# Mutations in a minibinder against a YgiT-type zinc finger protein

The starting design was a 74-residue minibinder, modelled against a YgiT-type zinc finger protein from Pseudomonadota.

Target: MESHEQEAAVCSNCGSPKLEWARVRSAFWHQDTLVVVEDIPALVCDKCQERHYDDQTVVALDLMRGEGFPAEGATGELRVPVFAFGHRARPKVES

Starting design: RFYRFPIYDFVERYFPERAEEIQELLRKLKRAPDEEEFRRYAEELYDILEEEDNPEAFEIMRRRIILIYRYLFR

A model of the two together, with the target as the first chain:
Amino acid sequence: MESHEQEAAVCSNCGSPKLEWARVRSAFWHQDTLVVVEDIPALVCDKCQERHYDDQTVVALDLMRGEGFPAEGATGELRVPVFAFGHRARPKVES
Amino acid sequence: RFYRFPIYDFVERYFPERAEEIQELLRKLKRAPDEEEFRRYAEELYDILEEEDNPEAFEIMRRRIILIYRYLFR
């Protein structure tokens, strides 16, 4: 079992002591809806970019997903292009 | 203490066959109107986790559920 809980002295993934606070964003599928949560405080490894959430943050994320991201709570929307796997064919106009 | 995964992601990683069932219980648990209902859903969840026979993952789940309980009913 990988380390999933720790006191934050070093990165839980690579062991680097260089962890810095940052505000990050995550995307979640909730049923058929893509949801983005912005401005999440995380302790981020400078070397491997692994994110570490404190008690308050991990519970807040857990509670938000448990509530199902009701539309009235949204603070914005993103326009997201969607591609079918393998679709990048050019028009067959060239030789 | 620091955590790599929100509980929903942990469930998909370590209990993939029953992830939807477990995640539905987590939703009910977080929407519980009182401590008694929370405890009832938690016990149901623990029964499922025992069937999965992964005591290390079970302990992580149990600690996270206790943390959520403390935040909901502090």

The binder's N-terminal loop lay along target residues 50–55, while its helices 1, 2 and 4 met the helical stretch from target D55 to E67. All structures and binding outcomes here were computed, and none was measured. Each mutant was built on and compared with the reference, the best design up to that point.

## Y3H

Binder Y3, in the N-terminal loop, touched target D54, D55 and V58 and made hydrogen bonds to D55 and, backbone to backbone, Y53. Histidine here was predicted to strengthen binding, and the mutant became the reference. Both hydrogen bonds survived, the ring reached target E5, and binder R4 gained a backbone hydrogen bond with target H4. A smaller polar ring may have suited these acidic surroundings.

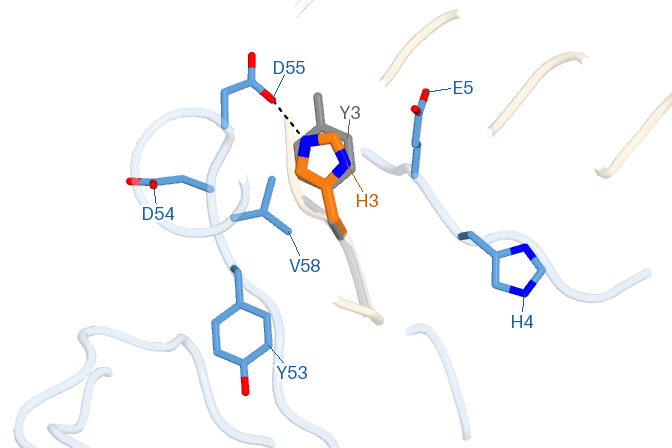
Y3H (old side chain gray, new orange) with target H4, E5, Y53, D54, D55 and V58 in blue. These views use one predicted model apiece and draw its polar contacts as dashes; a bond that most other predictions lack is treated as absent in the text.

## I60E

In helix 4, binder I60 rested against target H4. Glutamate was predicted to weaken binding and was not kept. It still touched H4 but placed a negative charge near target E5, and binder R4 and Y14 lost their hydrogen bonds with H4. Charge repulsion was a plausible cause.

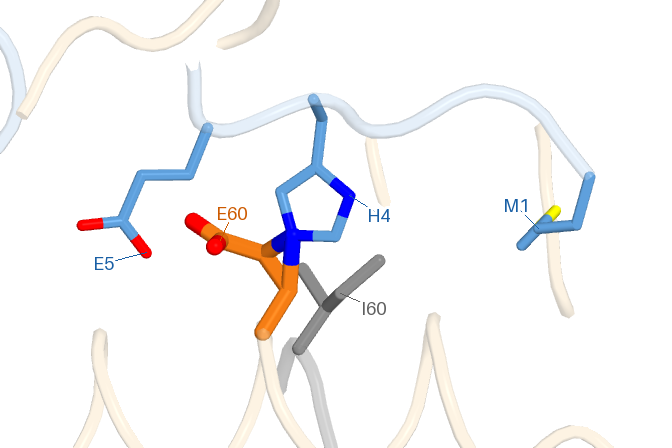
I60E with target M1, H4 and E5.

## K30I

Binder K30, in helix 2, lay against target L63 in the reference. Replacing it with isoleucine was predicted to boost binding greatly, and this mutant became the reference. I30 touched both target L63 and G66, and binder R31 regained a hydrogen bond to the backbone of target E67. A branched hydrocarbon probably covered the leucine and the exposed surface at glycine better than a flexible, charged lysine.

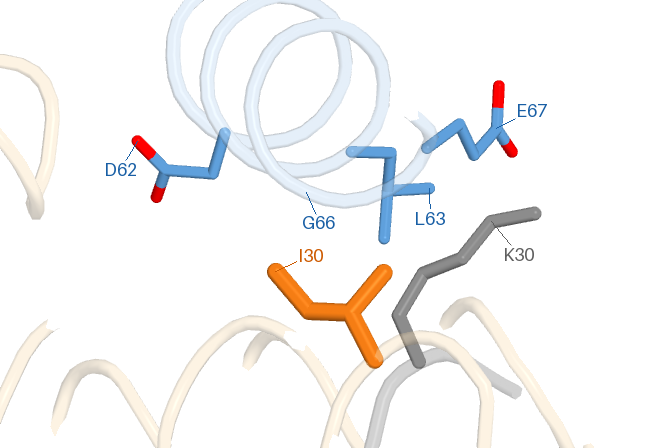
K30I with target D62, L63, G66 and E67.

## P6G

Just before helix 1, binder P6 contacted target Y53 and L61. Glycine was predicted to be tolerated, with no clear gain, so proline stayed. G6 only grazed target V58 and D62, but new contacts from binder Y8 to target D62 and binder I68 to target V59 may have compensated.

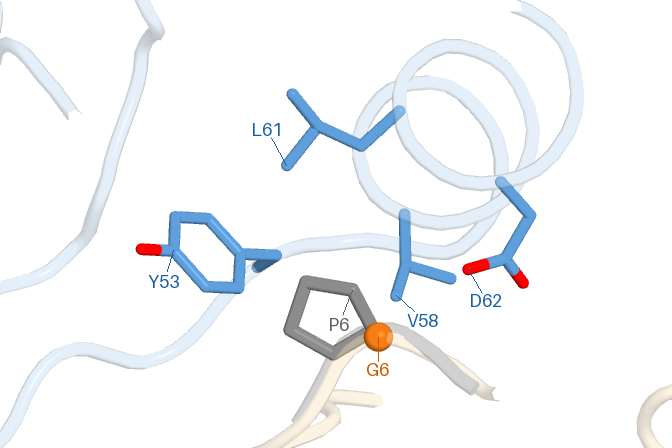
P6G with target Y53, V58, L61 and D62.

## I68T

Binder I68, in helix 4, leaned on target D62. The prediction for threonine was weaker binding, and isoleucine was retained. T68 merely brushed target V59 and L63, and binder P6 lost contact with target L61. The smaller, more polar side chain probably filled this space less well.

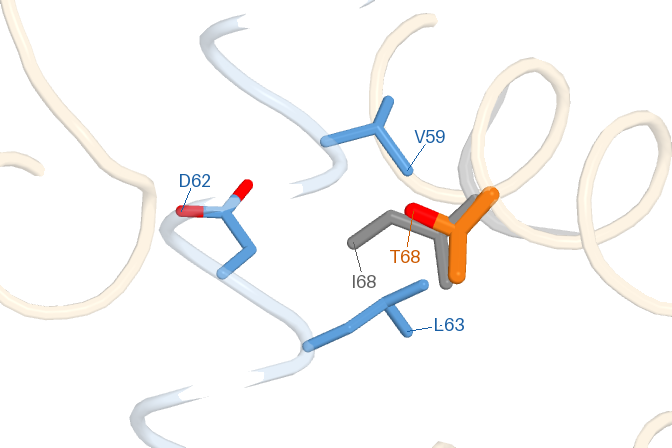
I68T with target V59, D62 and L63.

## L67R

Also in helix 4, binder L67 touched target D55 and V59. Arginine was predicted to diminish binding and was dropped. It formed a salt bridge with D55 but gave up V59, while binder Y71 shifted from target Q56 to L63. An added ion pair apparently could not replace the fit of leucine.

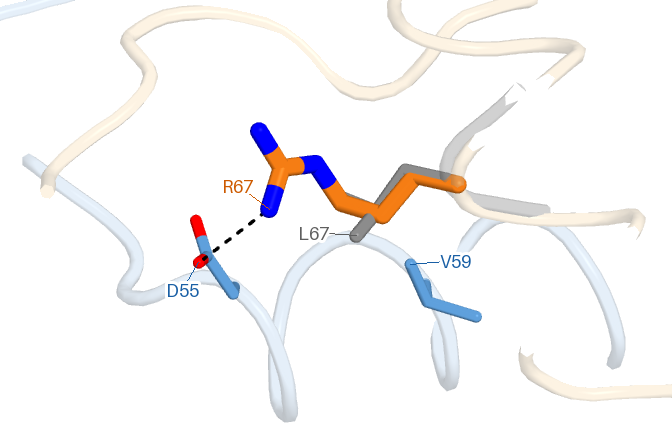
L67R with target D55 and V59.

## F2D

Binder F2, in the N-terminal loop, nestled among target A8, W21, L43, H52, Y53 and D54 and made a backbone hydrogen bond with target Q6. Aspartate was predicted to be severely damaging, and the reference stood. D2 held no lasting contact, and neighboring binder H3 lost its hydrogen bonds to target Y53 and D55. The phenyl ring seemed to anchor the loop in a largely hydrophobic pocket that was inhospitable to a small, charged group.

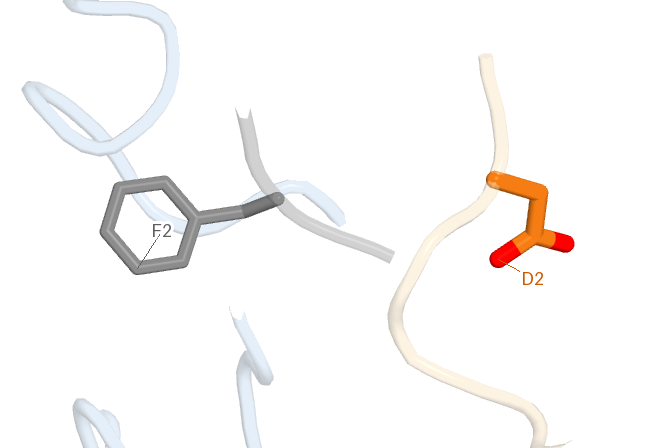
F2D, with the old binder laid onto the new pose and no target residue near enough to draw.

## R4D, I60V and I68V

Binder R4, in the same loop, hydrogen-bonded to target S12 and N13 and formed a salt bridge with target E50. Binder I60 and I68 touched target H4 and D62, respectively. Together, the three mutations were predicted to weaken binding sharply, and none was kept. D4 retained a hydrogen bond to S12 but brought a like charge close to E50, and both valines made only faint contact. Charge reversal and thinner packing could each have contributed.

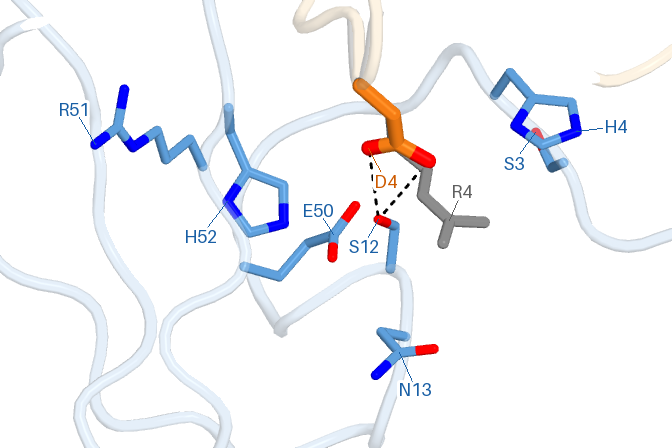
R4D with target S3, H4, S12, N13, E50, R51 and H52.

## F5L, L67E and L72A

Binder F5, in the loop, touched target H4, while in helix 4, L67 met target D55 and V59 and L72 met target L63. This combination was predicted to be highly damaging and was discarded. L5 still reached H4, but E67 scarcely met V59 and A72 made no persistent contact. Lost hydrophobic coverage of the target helix was a likely explanation, although the individual effects were not separated.

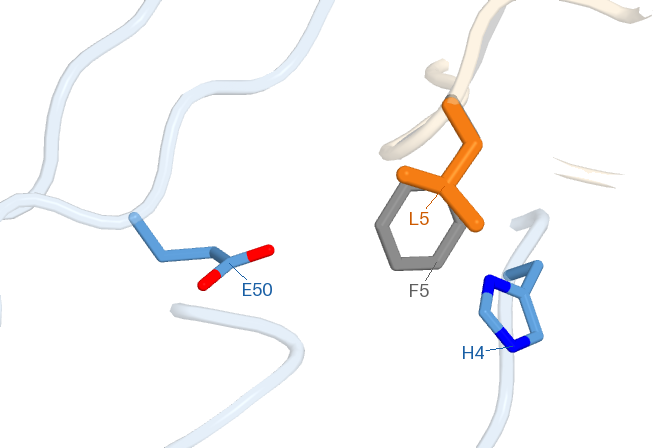
F5L with target H4 and E50.

## L72I

Binder L72, near the end of helix 4, contacted target L63. Predicted binding was essentially unchanged with isoleucine, so leucine remained. I72 made the same contact, suggesting that either hydrophobic shape could serve.

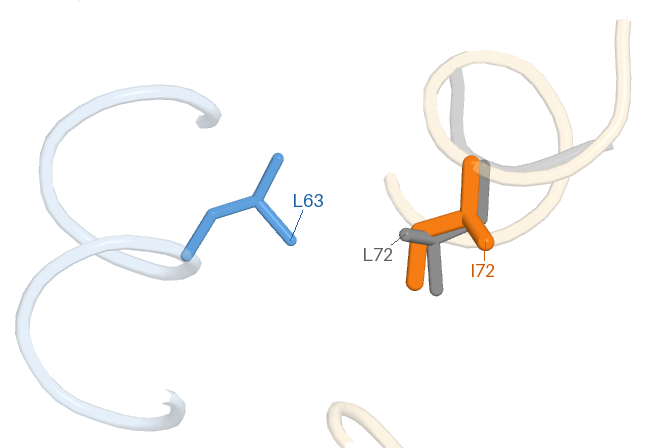
L72I with target L63.

## I60P

Binder I60 still lay against target H4. Proline was predicted to be tolerated but offered no advantage and was not adopted. P60 made no stable contact with the target. The H4 contact therefore seemed dispensable, supporting the idea that I60E had suffered from its charge.

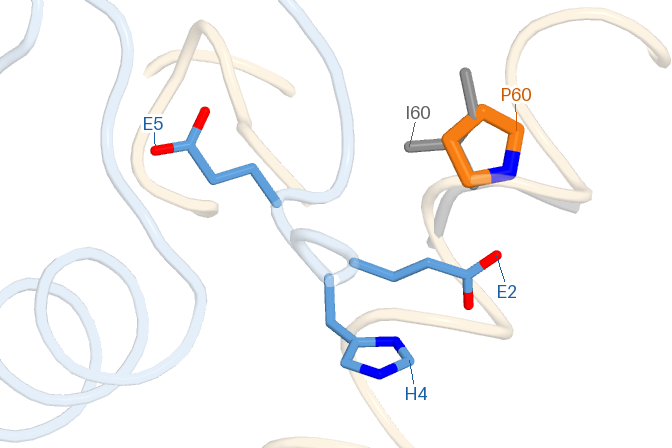
I60P with target E2, H4 and E5.

## L67Y

This mutation replaced the binder leucine facing target D55 and V59 with an aromatic residue. It was predicted to weaken binding, leaving the reference in place. Y67 touched both residues, so its own contacts did not explain the decline. As with arginine, binder Y71 moved from target Q56 to L63, hinting that larger side chains disturbed the seating of helix 4.

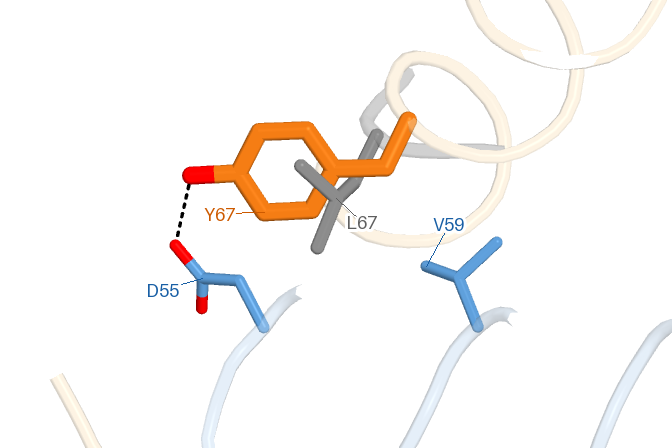
L67Y with target D55 and V59.

## H3Y

Binder H3 touched target E5, D54 and V58 and hydrogen-bonded to target Y53 and D55. Restoring tyrosine was predicted to leave binding about the same, and histidine stayed. Y3 preserved all these interactions and added packing against D55. The earlier advantage of histidine thus appeared to depend on context, since the reference now carried K30I.

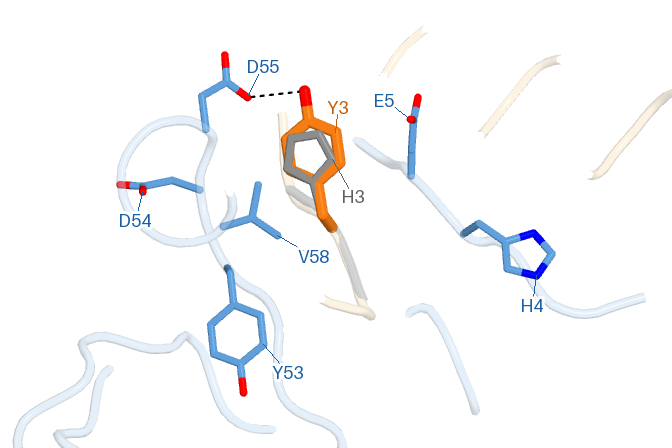
H3Y with target H4, E5, Y53, D54, D55 and V58.

## R1S, Y8F and D9E

At the binder's N-terminus, R1 formed a salt bridge with target D55. In helix 1, Y8 lay against target R65 and G66, and D9 paired with R65. The triple mutant was predicted to be advantageous and became the reference.

S1 gave up the salt bridge and only skimmed the target, while F8 kept the tyrosine's contacts. E9 maintained the pairing with R65 and also reached target F28, and binder E12 gained a second salt bridge to R65. The longer reach of glutamate may have helped, but no single mutation could be credited.

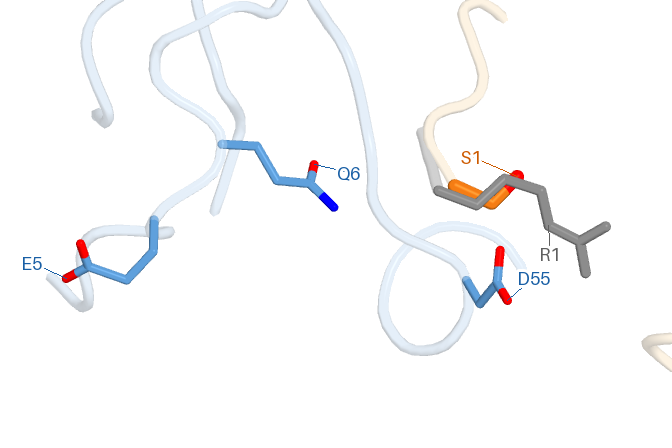
R1S with target E5, Q6 and D55.

## F5L

In the new reference, binder F5 made only glancing contact with target E50 and V58. Leucine alone was predicted to have little effect on binding and was not carried forward. L5 just brushed V58, consistent with a peripheral position. This pointed to L67E, L72A or both as the source of the earlier combined loss, though the background differed.

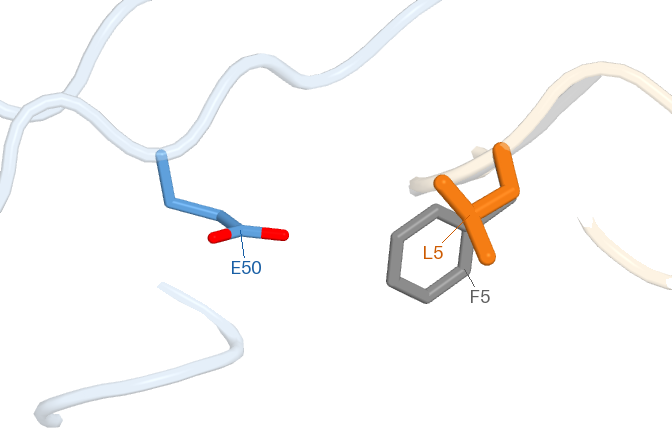
F5L with target E50.

## F2V, E12M and R64K

Binder F2 occupied the pocket of target W21, L43, H52, Y53 and D54, and E12 in helix 1 paired with target R65. Binder R64, in helix 4, touched target V58 and formed a salt bridge with target D62. These mutations together were predicted to diminish binding markedly and were rejected. V2 reached only H52, and neither M12 nor K64 sustained a contact. The underfilled pocket echoed F2D, but the two lost salt bridges may also have mattered.

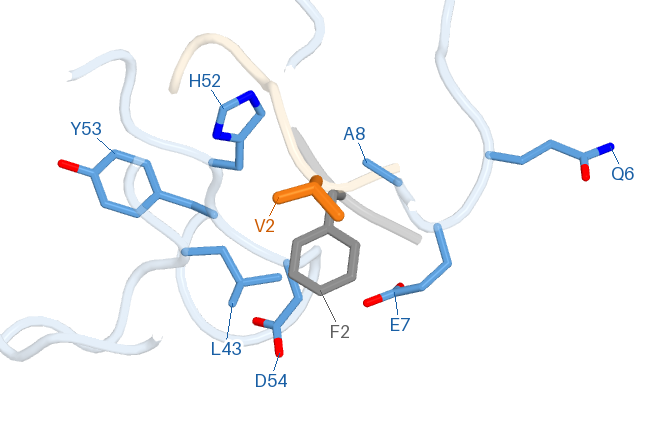
F2V with target Q6, E7, A8, L43, H52, Y53 and D54.

## The final design

The best design carried R1S, Y3H, Y8F, D9E and K30I. It was predicted to bind far more strongly than the starting design, and its interface was modelled with confidence.

Final design: SFHRFPIFEFVERYFPERAEEIQELLRKLIRAPDEEEFRRYAEELYDILEEEDNPEAFEIMRRRIILIYRYLFR

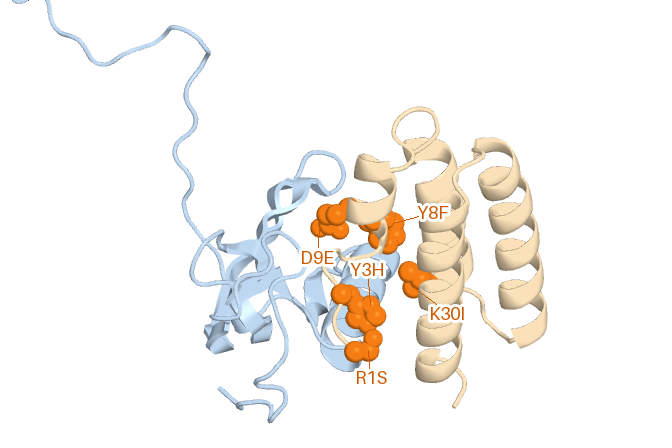
The final complex, with the target in pale blue, the binder in pale orange and side chains that differ from the start as orange spheres.

## What the target wants from a binder

The predictions favored two hydrophobic anchors. One was phenylalanine at binder position 2, filling the pocket around target W21, L43 and H52, with histidine or tyrosine beside it at position 3 to hydrogen-bond with target Y53 and D55. The other was a nonpolar face against target V59, D62, L63 and G66, built from isoleucine at binder positions 30 and 68, leucine at 67, and leucine or isoleucine at 72.

Around these, the favored design matched charges: binder R4 with target E50, binder R64 with target D62, and binder E9 and E12 with target R65. Evidence for these pairs came only from combined mutations. Binder positions 5 and 6 each tolerated the substitution tried, and position 60 accepted proline.

The predictions argued against shrinking or charging F2, placing acidic side chains near target E5 or probably E50, putting a small polar residue at binder position 68, and enlarging L67, even to gain a salt bridge.